User: An arginine sits in the middle of a helical face of Tubulin-specific chaperone A, and an 83-residue minibinder is modelled lying across it.

Target sequence: MDAHQRQLSIKTGVVSRLRKELEAYRVEAETTRGEVTKMEEAQADEYEIRQRKRVLAETERMIPDSEQRLAKAVDDLEDAMEAAEDTHAESDEYKKAAEAVKTAPRPE

Starting binder: MSEEEEKLLKKMKKELSKKAEKLFELIKKEVKNPKKRGKAIQKFFDSVTEIAEIMYAGDKEKFKEKLKELVEETKEDIKKANQ

Modelled complex:
Amino acid sequence: MDAHQRQLSIKTGVVSRLRKELEAYRVEAETTRGEVTKMEEAQADEYEIRQRKRVLAETERMIPDSEQRLAKAVDDLEDAMEAAEDTHAESDEYKKAAEAVKTAPRPE
Amino acid sequence: MSEEEEKLLKKMKKELSKKAEKLFELIKKEVKNPKKRGKAIQKFFDSVTEIAEIMYAGDKEKFKEKLKELVEETKEDIKKANQ
């Protein structure tokens, strides 16, 4: 495996892992938001609602940071693809990189 | 790269992916504070990237050593994050 193939594979992995991180935070935020709504509708204890809202706010603060790191990883992967385009455009590694770039989540 | 080297690389990729997925799920499950969980995930992902670099460089023995270290370090980081 040459240097271009290695870089494409490594950077695709970085994008994949950061995508999983971002998705995990977005799902947690959506779930927690729903829990807060249900607690409010059920007139649950106000202290418990406040604690759940605090968890939601903490989770939501992680999303912009994760989005920024993912965007940088996508940019780095695009740079590696550009460097490898002339010689590796038909390789499996290049195709996987292109798919990762195409499907990377966007900021909400 | 020989056919035998490609088979070994494929096997190492599967092992790394399987262990990394398992450890990622463990961090999500066990670290309750979102900020500390995020820090643990970032350190974990950096380590996985380092191991992938070793794997693609073909250093089989260092790959095995670093993968074992990843498991141990991740479990310790979870404990620290929950203190």

How should I judge substitutions in this binder?

Model: Compare each step with the template, meaning the best design so far. All structures and binding effects here are predicted by computation, and none is measured in a laboratory.

User: What does T49K do, in the binder's second helix?

Model: T49 rests against target V14 and hydrogen-bonds to that arginine, R17. With lysine, predicted binding is much weaker, and the binder has no reliable placement. A long, positive side chain probably fits poorly beside R17.

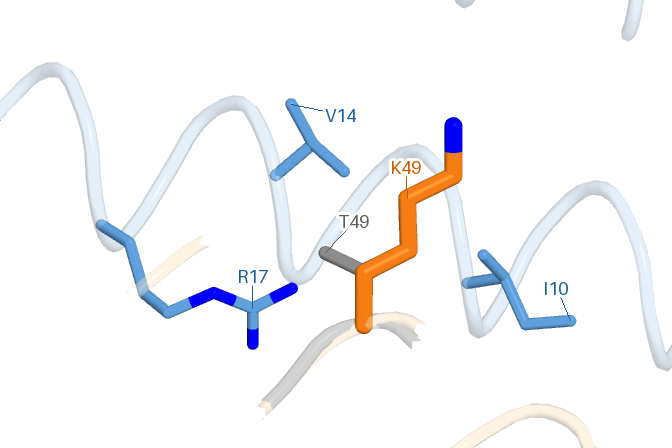
T49K near target I10, V14 and R17, with the old side chain gray, the new one orange and target residues blue. Each close-up shows one of several predicted models, with close polar atoms joined by dashes; the text counts only contacts that most of the models share.

User: And A57Q, further along that helix?

Model: A57 only grazes target R6. Computed binding goes down sharply, and no convincing complex emerges. So slight a contact does not explain the loss.

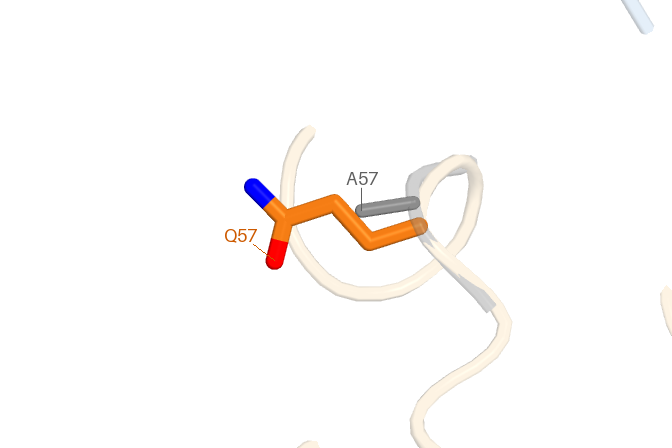
A57Q, with no target residue close enough to draw.

User: What about E21I, in the binder's first helix?

Model: Binder E21 forms a salt bridge with target K20. Isoleucine makes predicted binding far weaker and leaves the docking uncertain, likely because a hydrocarbon side chain cannot replace the charge pairing.

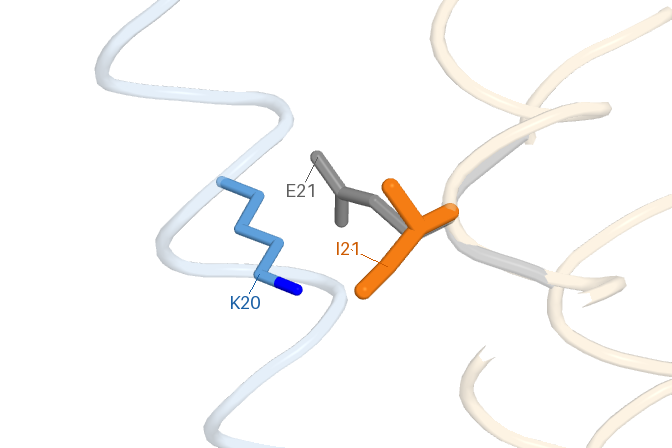
E21I beside target K20.

User: How does T49Y fare?

Model: It replaces the threonine touching target V14 and R17, and computed binding goes down steeply. No dependable arrangement is found. Since lysine and tyrosine both do poorly, this spot may need a short side chain.

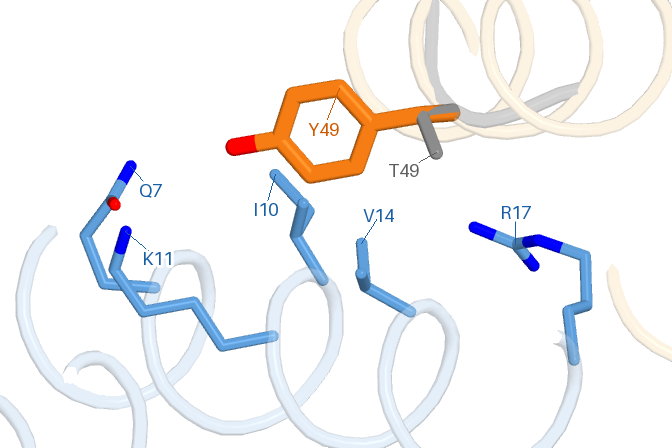
T49Y with target Q7, I10, K11, V14 and R17.

User: What happens with A57P?

Model: This again removes the alanine that brushes target R6. Predicted binding is much weaker, with no settled pose. Proline could disturb the helix, though the glutamine result suggests that alanine's small size also matters.

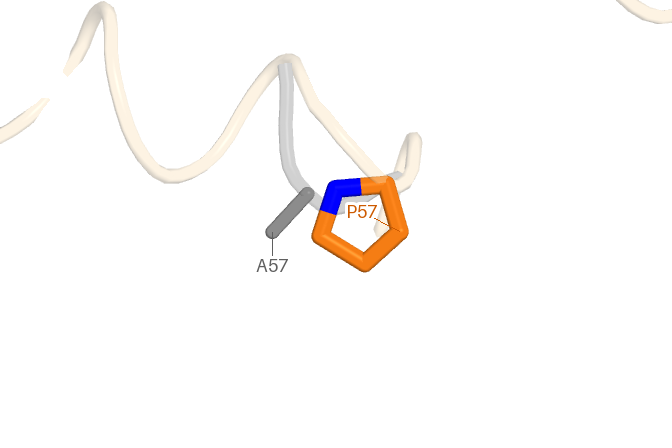
A57P, with no target residue within drawing range.

User: And V48K?

Model: V48, in the second helix, lies against target R17. Computed binding goes down. The binder adopts a different pose, in which K48 just reaches target E35. Lysine's length and charge may be unwelcome next to the arginine.

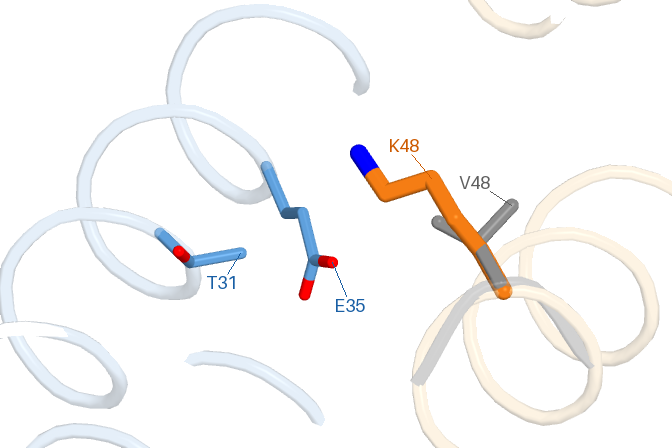
V48K with target T31 and E35, the old binder laid onto the new pose.

User: What does F45E do?

Model: F45, one helical turn earlier, also leans on target R17. Predicted binding is weaker, although the glutamate keeps that contact and adds a salt bridge to it. Binder L9, K13 and F24 gain contacts with target M1, E93 and R17, respectively, while binder Q42, V48 and T49 lose their packing against target R69, R17 and V14. The ring apparently seats the helix better than a charge pair does.

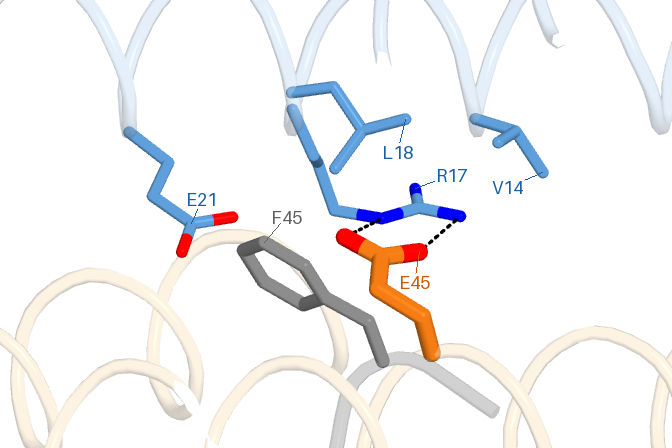
F45E among target V14, R17, L18 and E21.

User: How about Y56H?

Model: Y56, near the end of the second helix, spreads across target M1, R6, S9 and I10. Histidine sends computed binding far down, and the binder cannot be placed with confidence. The smaller, more polar ring probably covers this patch poorly.

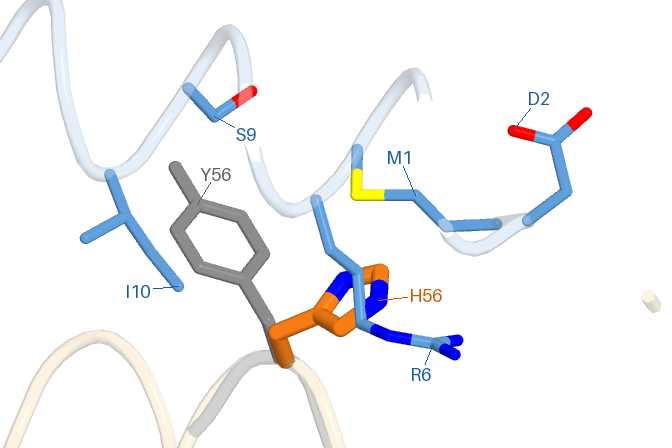
Y56H with target M1, D2, R6, S9 and I10.

User: What about K35A?

Model: K35, near the start of the second helix, makes only glancing contact with target M62. Predicted binding is much stronger, so K35A enters the template. Alanine touches M62 just as lightly, and the contacts do not explain the gain. One possibility is that removing a flexible, charged side chain helps this end of the helix settle.

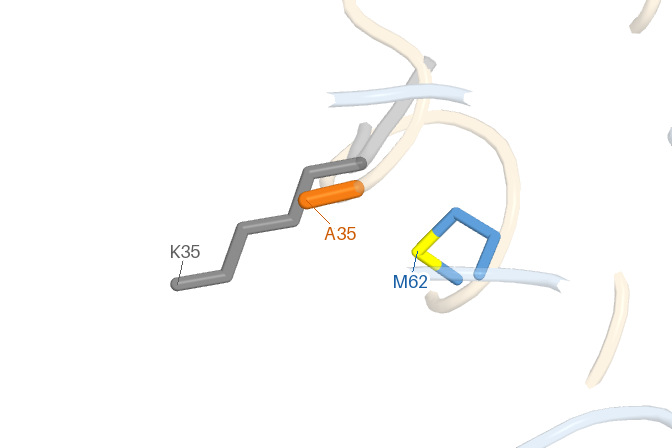
K35A beside target M62.

User: On that template, what does I41Y do?

Model: I41, in the second helix, sits against target E21. Computed binding goes up, and I41Y is carried forward alongside K35A. The tyrosine keeps that contact and also reaches target Y25, while binder F24 gains packing against target E21. The larger ring seems to fill the space between the helices more fully.

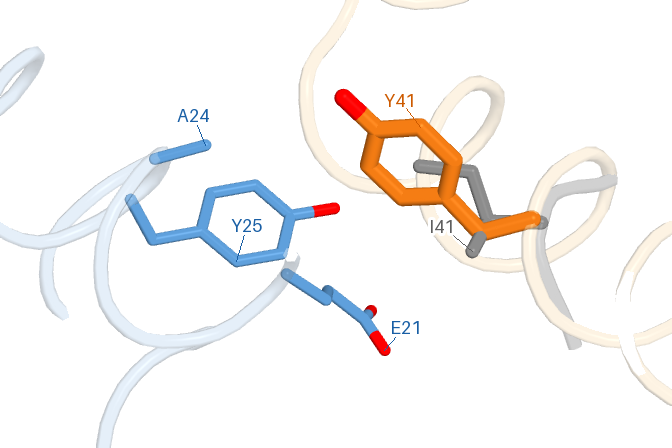
I41Y with target E21, A24 and Y25.

User: And F24V?

Model: F24, in the first helix, now contacts target K20 and E21. With valine, predicted binding is far weaker. V24 makes no lasting contact with the target, and binder Y41 loses its packing against target Y25. Valine is probably too short, and the two binder rings may support each other.

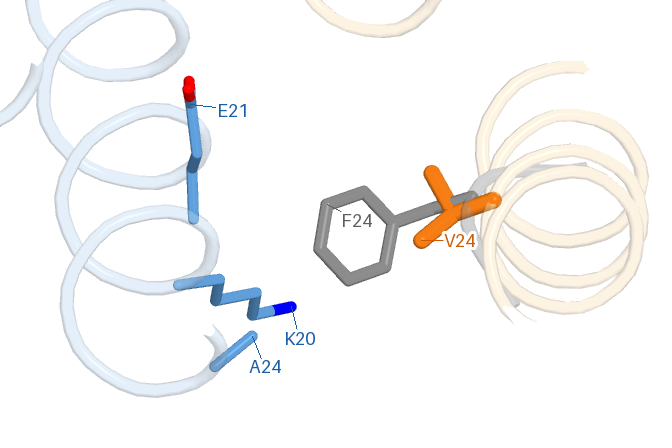
F24V near target K20, E21 and A24.

User: What comes of R37Y?

Model: R37, early in the second helix, forms a salt bridge with target E28. Computed binding goes down a long way, leaving no trustworthy model of the complex. Losing the positive charge is a likely cause.

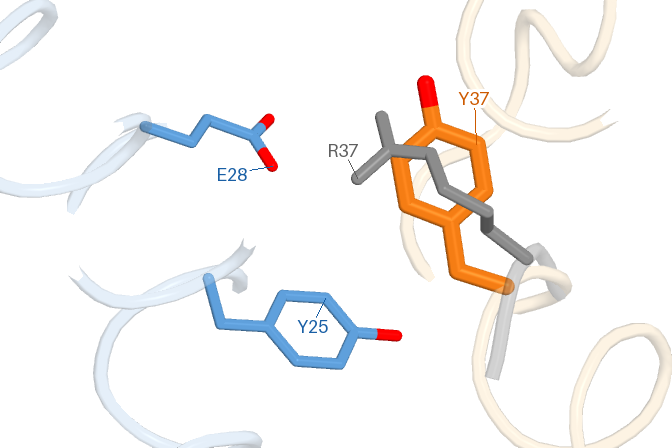
R37Y with target Y25 and E28.

User: How does Y41R compare with the template?

Model: Y41 lies against target E21 and Y25. Predicted binding is weaker with arginine. R41 still packs against target E21, forms a salt bridge with it and hydrogen-bonds to target Y25, but binder F24 loses its contact with target E21. Aromatic packing appears to be worth more here than the added polar bonds.

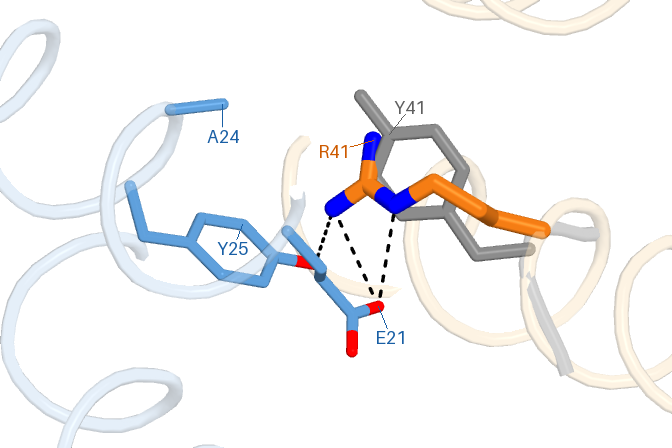
Y41R with target E21, A24 and Y25.

User: What about V48T?

Model: This replaces the valine resting on target R17. Computed binding is essentially unchanged, and the template keeps valine. Threonine makes the same contact, presumably because it has nearly the same branched shape. Taken with the lysine result, this suggests that a compact side chain suits the position, even with a hydroxyl.

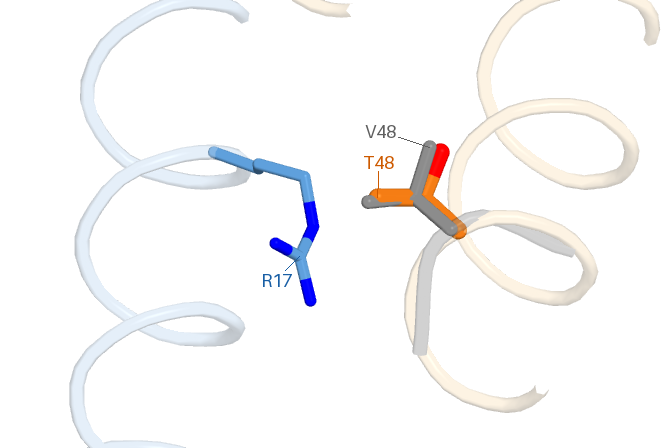
V48T beside target R17.

User: And R37E?

Model: R37 is the binder's charge partner for target E28. Reversing its charge makes predicted binding much weaker, with no well-defined docking. The two glutamates would likely repel, but neutral tyrosine also does poorly, so the missing salt bridge may be reason enough.

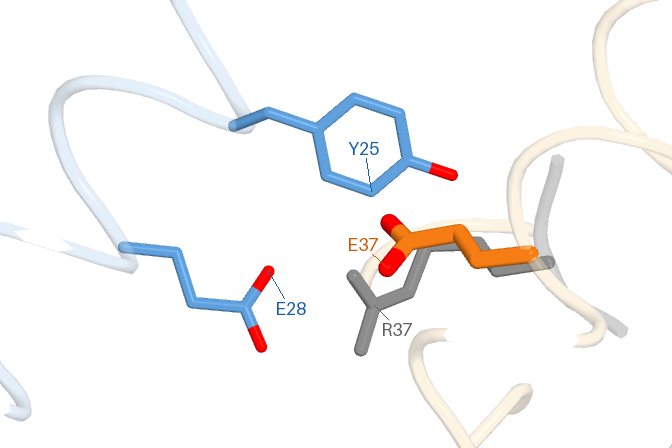
R37E with target Y25 and E28.

User: What does T49P do?

Model: In the current template, T49 hydrogen-bonds to target R17. Computed binding goes down heavily, and the binder's position becomes uncertain. Proline may kink the helix, and like lysine and tyrosine, it cannot put a hydroxyl where threonine does.

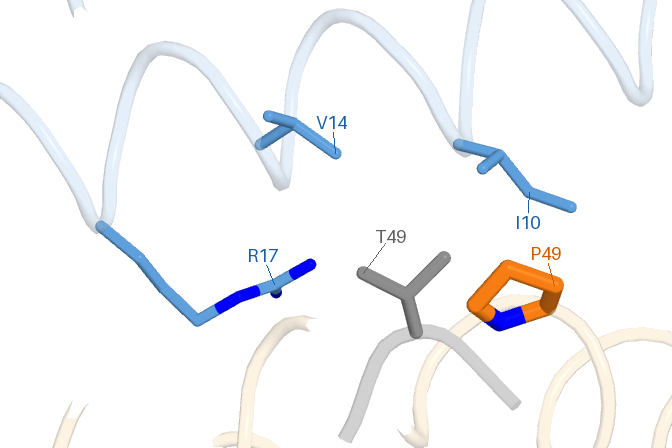
T49P near target I10, V14 and R17.

User: How about G38A?

Model: G38, in the second helix, hydrogen-bonds through its backbone to target Y25. Predicted binding is weaker. Alanine keeps the bond and adds packing against Y25, and binder A35 now rests on target M62, but binder Q42 loses a hydrogen bond to target R69. Even a methyl group may nudge the helix out of its preferred position.

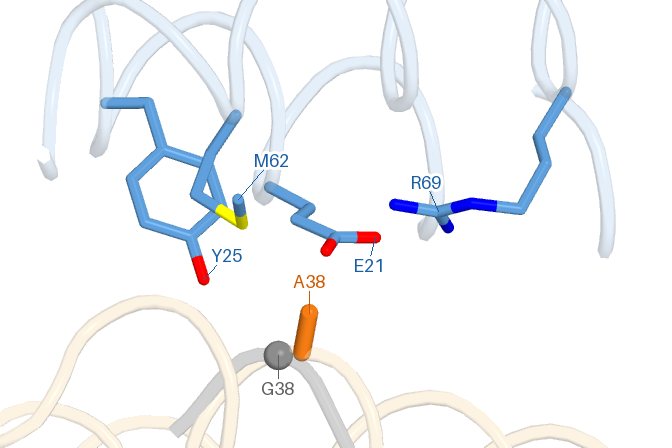
G38A among target E21, Y25, M62 and R69.

User: Which design comes out best overall?

Model: The template carrying K35A and I41Y does. Its predicted binding is much stronger than that of the starting binder, and its interface is modelled with confidence.

Final binder: MSEEEEKLLKKMKKELSKKAEKLFELIKKEVKNPAKRGKAYQKFFDSVTEIAEIMYAGDKEKFKEKLKELVEETKEDIKKANQ

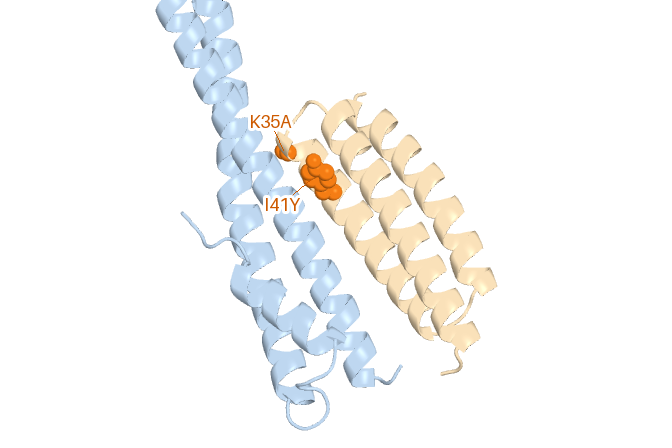
The whole final complex, with the target pale blue, the binder pale orange and the substituted side chains A35 and Y41 as orange spheres.

User: So what does this target want from a binder?

Model: The predictions favor a helix laid along the target's helical face, supported by a neighboring helix, with aromatic rings spaced along the interface. Binder Y56 covers target M1, R6, S9 and I10, and binder F45 meets target R17, L18 and E21. Binder F24 and Y41 share target E21 while reaching target K20 and Y25, respectively. The predictions also favor two charge pairs, binder E21 with target K20 and binder R37 with target E28.

Elsewhere on the binder, small side chains do best in the models: alanine at 35 and 57, glycine at 38, valine or threonine at 48, and threonine at 49 for its hydrogen bond to target R17. Binder L9, P34, Q42 and E53 also make contacts, but no step tests them.

The computed results argue against shrinking the rings, breaking either charge pair, placing lysine beside target R17 or putting proline at binder positions 49 or 57. They also argue against trading the ring at 41 or 45 for a charged side chain, since predicted binding is weaker in both cases despite a new salt bridge.